The starting design is an antibody Fv that sits against a YolD-like protein mainly through its heavy-chain loops. Structures and binding outcomes alike are predictions from a computed model of the interface, not measurements.

Target sequence: MAKAKVAKRPTRDEFELEELGNQLVDAKNEDSEILLTVWGRSEQVRGVIVNMDSRTRLVHVQDAEVLNKVPFMDIMRVDYPRD

Starting design, numbered sequentially along each chain: VH: QVQLVQSGAEVKKPGSSVKVSCKASGGSLFIYIVGWVRQAPGQGLEWVGSVTLLFDGTNYARKFQGRVTITADKSSNIAYMELTSLRFEDTAVYYCARSLAFGEGRDDSLGRNSFAVWGQGTTVTVSS VL: QSALTQPPSASGSPGQSVTISCTGTYNDIEDYEYLSWYQQHAGKVPKLMIFEVSERPSGVPDRFSGSKSGNTASLTVSGLQAEDEADYYCSSSNVEKQIIVFGGGTKLTVL

In heavy-chain CDR-H1, Phe30, Ile31 and Tyr32 lie along the target helix running from Glu14 to Val25. Heavy-chain Leu54 and Phe55, in CDR-H2, cover target Met52 and Phe72. In CDR-H3, heavy-chain Phe102 meets target Met73, while heavy-chain Arg98 and Asp107 form salt bridges with target Glu14 and Arg9, respectively. This design is the first incumbent, the best so far, on which new mutations are made.

Round 1 tries heavy-chain Gly103→Gln in CDR-H3, and the predicted complex is about as tight as the incumbent's. Glycine has no steady contact, whereas glutamine hydrogen-bonds to the backbone of target Arg12. That bond may only repay the cost of taking a polar group out of water. Glycine stays.

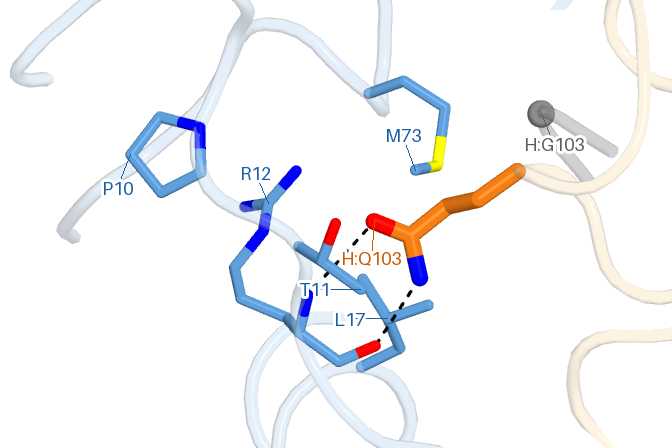
Heavy-chain Gly103→Gln near target Arg12, Leu17 and Met73, with the old residue gray, the new one orange and the target blue. The close-ups each come from a single predicted structure, whose polar contacts are dashed; the text follows the consensus of the predictions, so the two can differ.

In round 2, the heavy-chain Ile31→Arg/Phe102→Trp variant is modelled as a far weaker binder and is dropped. Ile31 rests against target Leu17 and Glu18; arginine keeps Leu17 and pairs with target Glu14. Tryptophan trades target Met73 for Arg57 and Phe72. Meanwhile heavy-chain Arg98 loses its bridge to Glu14, and heavy-chain Leu110 its packing against Arg57. The larger side chains may displace existing partners, but neither can be blamed alone.

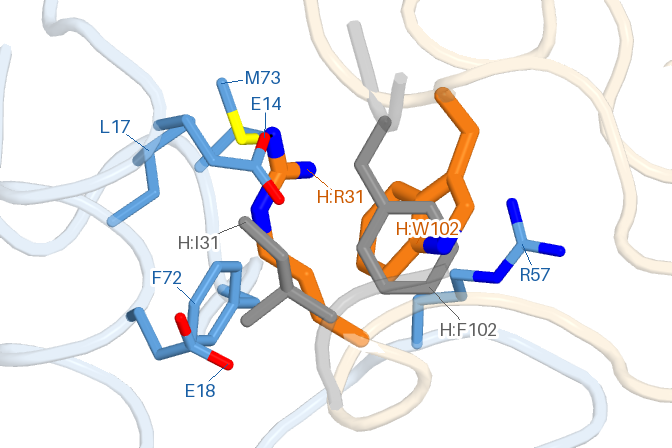
Heavy-chain Ile31→Arg/Phe102→Trp with target Glu14, Leu17, Arg57 and Phe72.

Round 3 makes light-chain Gln98→Glu in CDR-L3, which is predicted to bind about as well as the incumbent. Both side chains lie against target Arg55, and the added negative charge yields no salt bridge. The incumbent stands.

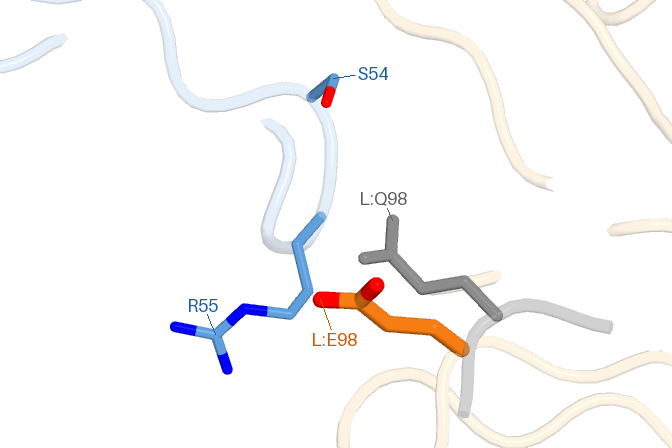
Light-chain Gln98→Glu beside target Ser54 and Arg55.

With heavy-chain Ile31→Tyr in round 4, the complex is expected to be far looser, so isoleucine stays. The variant cannot be placed reliably, leaving its contacts unknown. Perhaps the space beside target Leu17 and Glu18 suits a compact hydrophobic group, which would also fit the result with arginine.

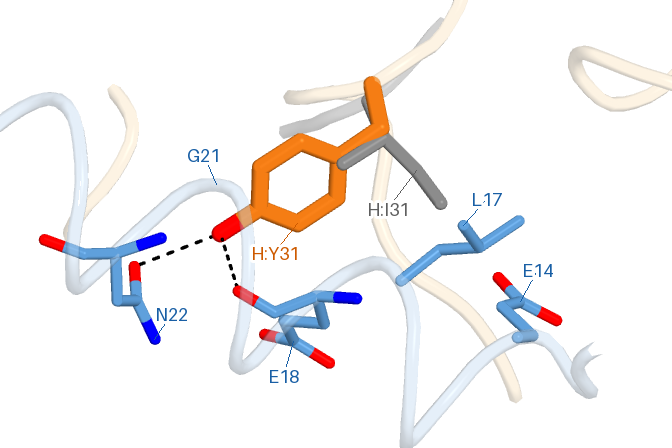
Heavy-chain Ile31→Tyr near target Glu14, Leu17 and Glu18.

Round 5's variant, heavy-chain Ile33→Leu/Phe55→Ser, appears much weaker when modelled and is discarded. Either residue at position 33 only grazes target Arg57. Phe55, however, spans target Met52, Asp53, Ser54, Arg57 and Phe72, of which serine retains just Met52 and Ser54. Heavy-chain Arg112 gains contact with Arg57. Losing the broad aromatic surface is the likelier cause, although the pair does not isolate it.

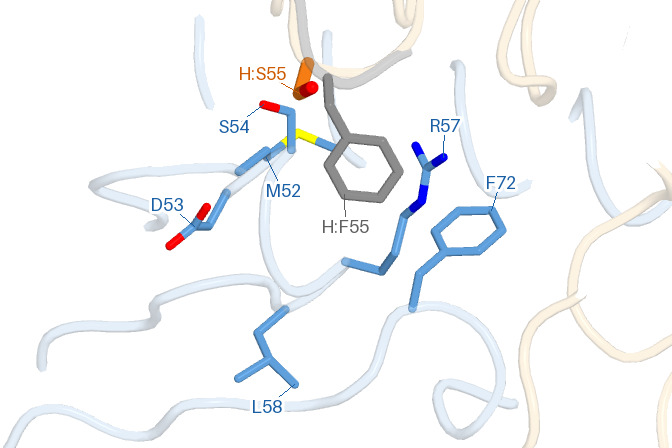
Heavy-chain Phe55→Ser with target Met52, Ser54, Arg57 and Phe72.

Round 6 tests heavy-chain Gly57→Ser in CDR-H2, and versus the incumbent it is predicted to bind better. Glycine scarcely reaches target Ser54, while serine hydrogen-bonds to it. A short polar side chain seems well matched to this loop. The gain comes despite loss of the bridge from heavy-chain Arg98 to target Glu14, suggesting that bridge is dispensable. This variant becomes the incumbent.

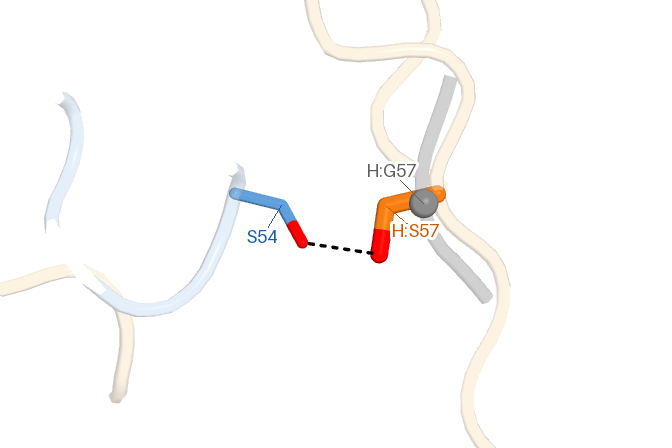
Heavy-chain Gly57→Ser beside target Ser54.

In round 7, heavy-chain Phe55→Gln/light-chain Glu96→His gives a far looser predicted complex and is rejected. In the incumbent, Phe55 covers the target patch around Met52, and Glu96 forms a salt bridge with target Arg55. No trustworthy pose emerges to show what replaces these contacts. Either loss could matter, though removing Phe55 again accompanies a large setback.

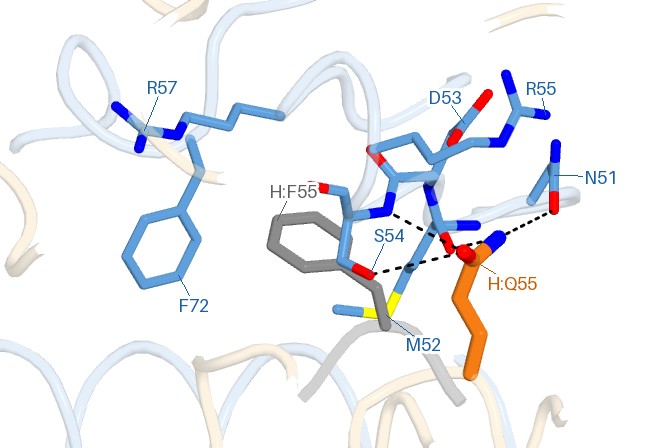
Heavy-chain Phe55→Gln near target Met52, Asp53, Ser54 and Arg57.

Modelled in round 8, the heavy-chain Asp108→Ser/Leu110→Trp variant seems no different as a binder and is not kept. Serine gives up aspartate's faint contact with target Thr56 and Arg57. Leucine lies against target Arg55 and Arg57, whereas tryptophan engages only Arg57, through packing and a backbone hydrogen bond. That arginine also loses heavy-chain Phe102 and finds the like charge of heavy-chain Arg112 nearby, so gains and losses may cancel.

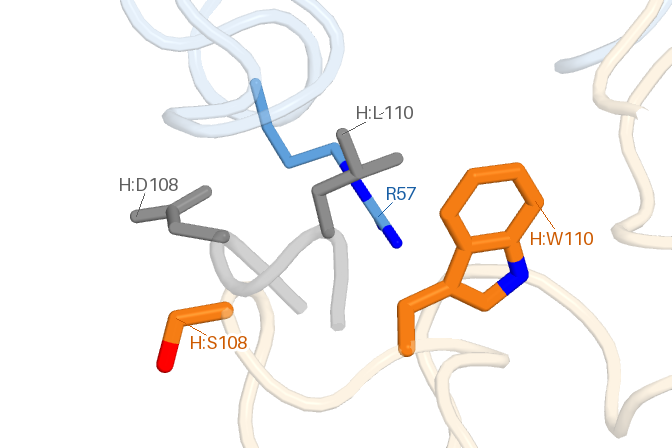
Heavy-chain Asp108→Ser/Leu110→Trp at target Arg57, with the old binder overlaid on the new pose.

Round 9's heavy-chain Phe102→Leu is computed to bind about as well as the incumbent. The ring contacts target Arg57, Phe72 and Met73, while leucine merely brushes target Leu17 and Met73. The contacts do not explain why this costs so little. Phenylalanine stays.

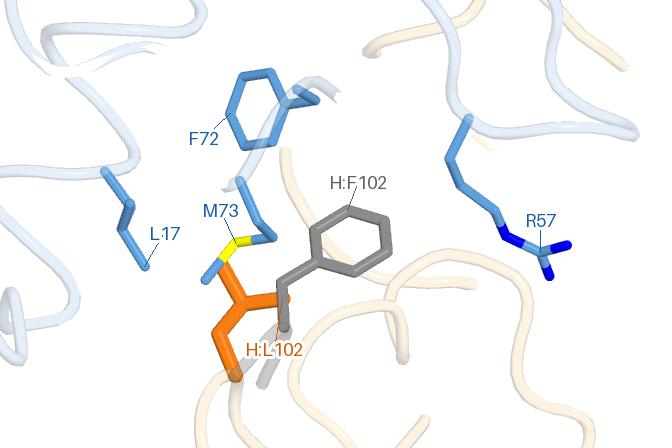
Heavy-chain Phe102→Leu among target Leu17, Arg57, Phe72 and Met73.

Round 10 combines heavy-chain Leu110→Ser/light-chain Gln98→Glu, and the complex is predicted to be tighter. Serine gives up leucine's packing against target Arg55 and Arg57, only skimming the latter. Glutamate keeps glutamine's contact with target Arg55, including a hydrogen bond to its backbone, and adds packing and a hydrogen bond to target Ser54.

Nearby, heavy-chain Asp108 replaces its neighbor Asp107 as the partner of target Arg9 and settles against target Met73, though close to the like charge of target Asp74. The smaller serine may let CDR-H3 reseat. Glutamate alone was neutral on an earlier background and serine is untested alone, so credit goes to the pair. Both enter the incumbent.

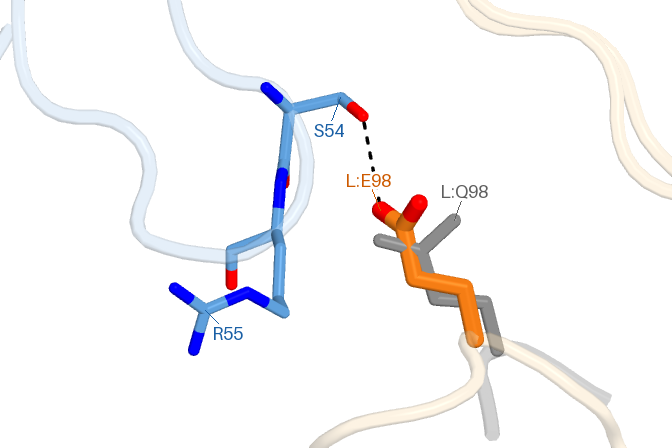
Light-chain Gln98→Glu with target Ser54 and Arg55.

The heavy-chain Ser109→Pro variant of round 11 is modelled as a weaker binder and is set aside. Serine hardly touches target Arg57, while proline presses against it and target Met73. However, heavy-chain Asp108 loses its backbone hydrogen bond to Arg57, even as it escapes target Asp74. Proline's ring restricts the backbone, which may cost more than the added packing returns.

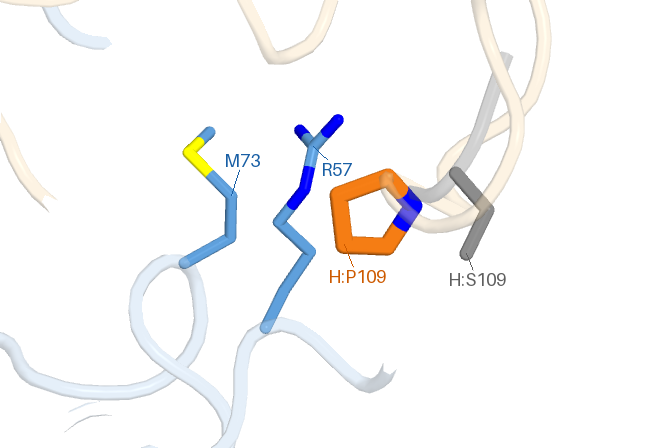
Heavy-chain Ser109→Pro beside target Arg57 and Met73.

Versus the incumbent, heavy-chain Ser28→Thr/Thr52→Asn in round 12 is expected to bind about equally well. Ser28 hydrogen-bonds to target Glu14 and Glu18, and threonine packs against them instead, apparently an even exchange. Position 52 goes from no steady contact to a glancing one with target Ser54. Neither mutation is kept.

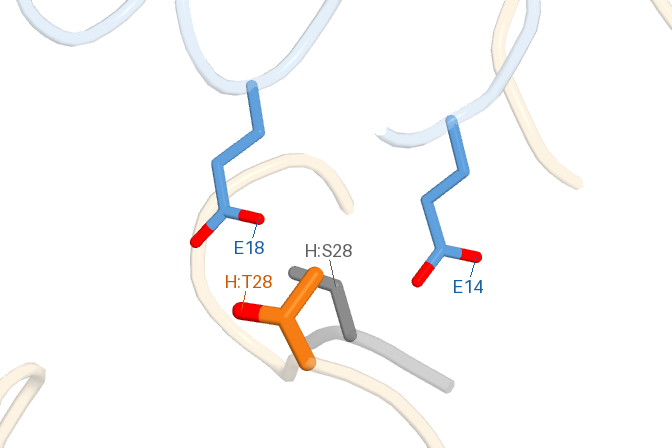
Heavy-chain Ser28→Thr beside target Glu14 and Glu18.

Round 13 returns to heavy-chain Gly103→Gln, and the computed complex is likely no different from the incumbent's. Glycine now grazes target Arg9 and Met73. Glutamine packs against Met73 and again bonds to the backbone of target Arg12, but heavy-chain Arg112 loses its packing against target Arg55, perhaps offsetting the gain. The incumbent holds.

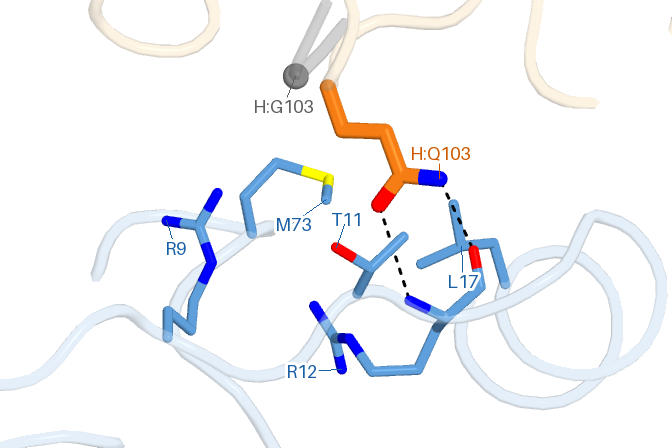
Heavy-chain Gly103→Gln with target Arg9, Arg12 and Met73.

In round 14, the modelled heavy-chain Thr52→Asn/Gly103→Gln variant seems an equivalent binder and is not adopted. Asparagine just reaches target Ser54, glutamine finds no steady partner, and heavy-chain Arg112 again stops packing against target Arg55. Glutamine's earlier hydrogen bond thus looks unreliable.

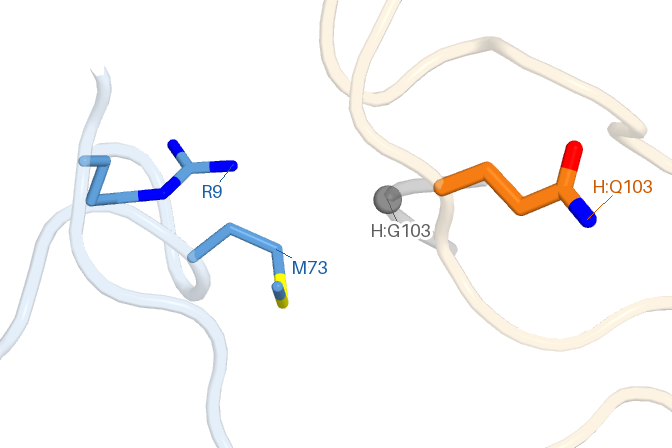
Heavy-chain Gly103→Gln near target Arg9 and Met73.

Round 15 pairs heavy-chain Gly103→Gln/Ser109→Pro, predicted to bind worse than the incumbent, which stays. Glutamine only brushes target Arg9, and proline target Arg55 and Arg57. Heavy-chain Asp108 loses its hold on target Arg9, Arg57 and Met73, while heavy-chain Asp107 regains Arg9. Since glutamine alone is neutral and proline alone unfavorable, proline is the probable cause.

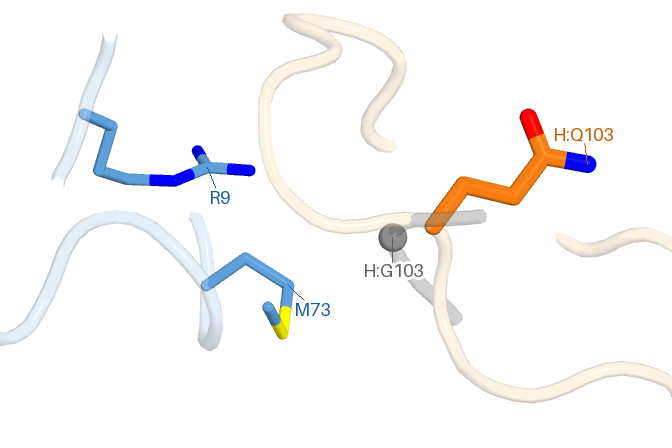
Heavy-chain Gly103→Gln beside target Arg9 and Met73.

The complex bearing heavy-chain Tyr32→His/Phe102→Asn in round 16 is predicted to be looser, and both mutations are dropped. Tyrosine packs against and hydrogen-bonds to target Glu14, which the shorter histidine scarcely reaches. Asparagine reduces the phenyl ring's contacts to a light touch on target Met73. Heavy-chain Ser28 also loses its hydrogen bonds to the helix and heavy-chain Ile31 leaves Glu14, although light-chain Val95 gains target Arg55. A loosened CDR-H1 or a polar residue facing a hydrophobic patch could each be responsible.

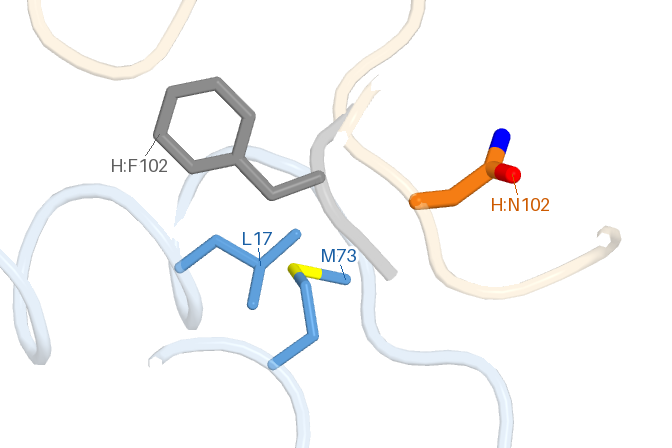
Heavy-chain Phe102→Asn near target Leu17 and Met73, with the old binder overlaid on the new pose.

Round 17's variant, heavy-chain Gly111→Arg, appears weaker in the model, so glycine remains. Glycine lightly touches target Arg57; arginine makes no steady contact, and heavy-chain Asp108 loses its backbone hydrogen bond to Arg57. The loop may need glycine's flexibility, or may poorly accommodate more positive charge near this basic surface.

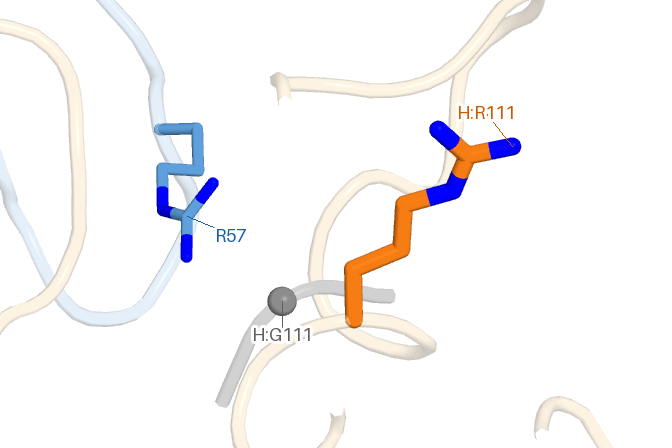
Heavy-chain Gly111→Arg near target Arg57.

Versus the incumbent, heavy-chain Arg112→Tyr in round 18 is predicted to bind about equally well and is not kept. Arginine packs against target Arg55 and bonds to its backbone, but sits near the like charge of target Arg57. Tyrosine simply rests against Arg57. Heavy-chain Ile31 leaves target Glu14, and heavy-chain Asp108 again loses its backbone bond, so that loss need not be decisive. Relief of repulsion may compensate.

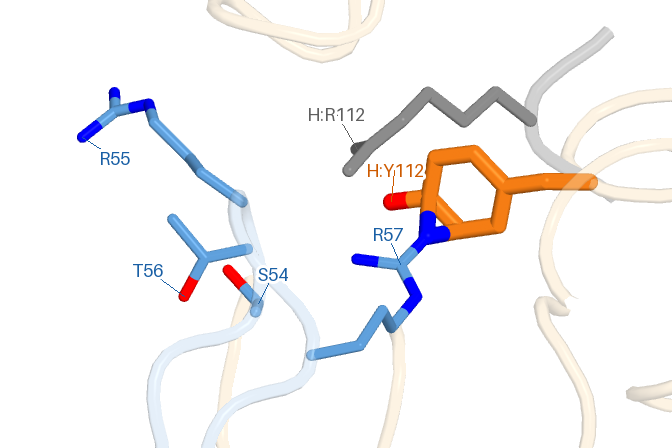
Heavy-chain Arg112→Tyr with target Arg55, Thr56 and Arg57.

The best design overall is that of round 10, carrying heavy-chain Gly57→Ser/Leu110→Ser and light-chain Gln98→Glu. It is predicted to bind better than the start, and its interface is modelled with confidence.

Final design: VH: QVQLVQSGAEVKKPGSSVKVSCKASGGSLFIYIVGWVRQAPGQGLEWVGSVTLLFDSTNYARKFQGRVTITADKSSNIAYMELTSLRFEDTAVYYCARSLAFGEGRDDSSGRNSFAVWGQGTTVTVSS VL: QSALTQPPSASGSPGQSVTISCTGTYNDIEDYEYLSWYQQHAGKVPKLMIFEVSERPSGVPDRFSGSKSGNTASLTVSGLQAEDEADYYCSSSNVEKEIIVFGGGTKLTVL

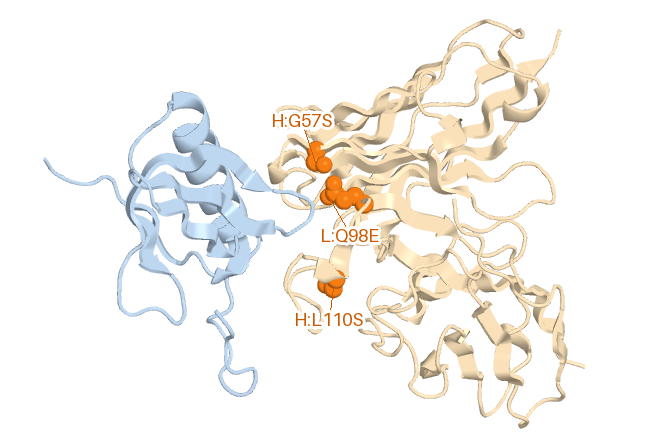
The final complex, with the target pale blue, the binder pale orange and side chains that differ from the start as orange spheres.

For this target, the predictions favor a hydrophobic center edged by hydrogen bonds. Along the target helix, they support keeping aromatic heavy-chain Phe30 and Tyr32 around a compact Ile31. Heavy-chain Leu54 and aromatic Phe55 cover the patch around target Met52, while heavy-chain position 102 accepts either phenylalanine or leucine. At target Ser54 and Arg55, the favored partners are polar: heavy-chain Ser57, and light-chain Glu98 in combination with a small heavy-chain Ser110.

The predictions argue against bulky residues at heavy-chain position 31, proline at 109 and arginine at 111. From paired mutations only, they also disfavor polar replacements for heavy-chain Phe55, and heavy-chain His32 together with Asn102. An added contact is worth pursuing only when weighed against what the neighboring residues give up.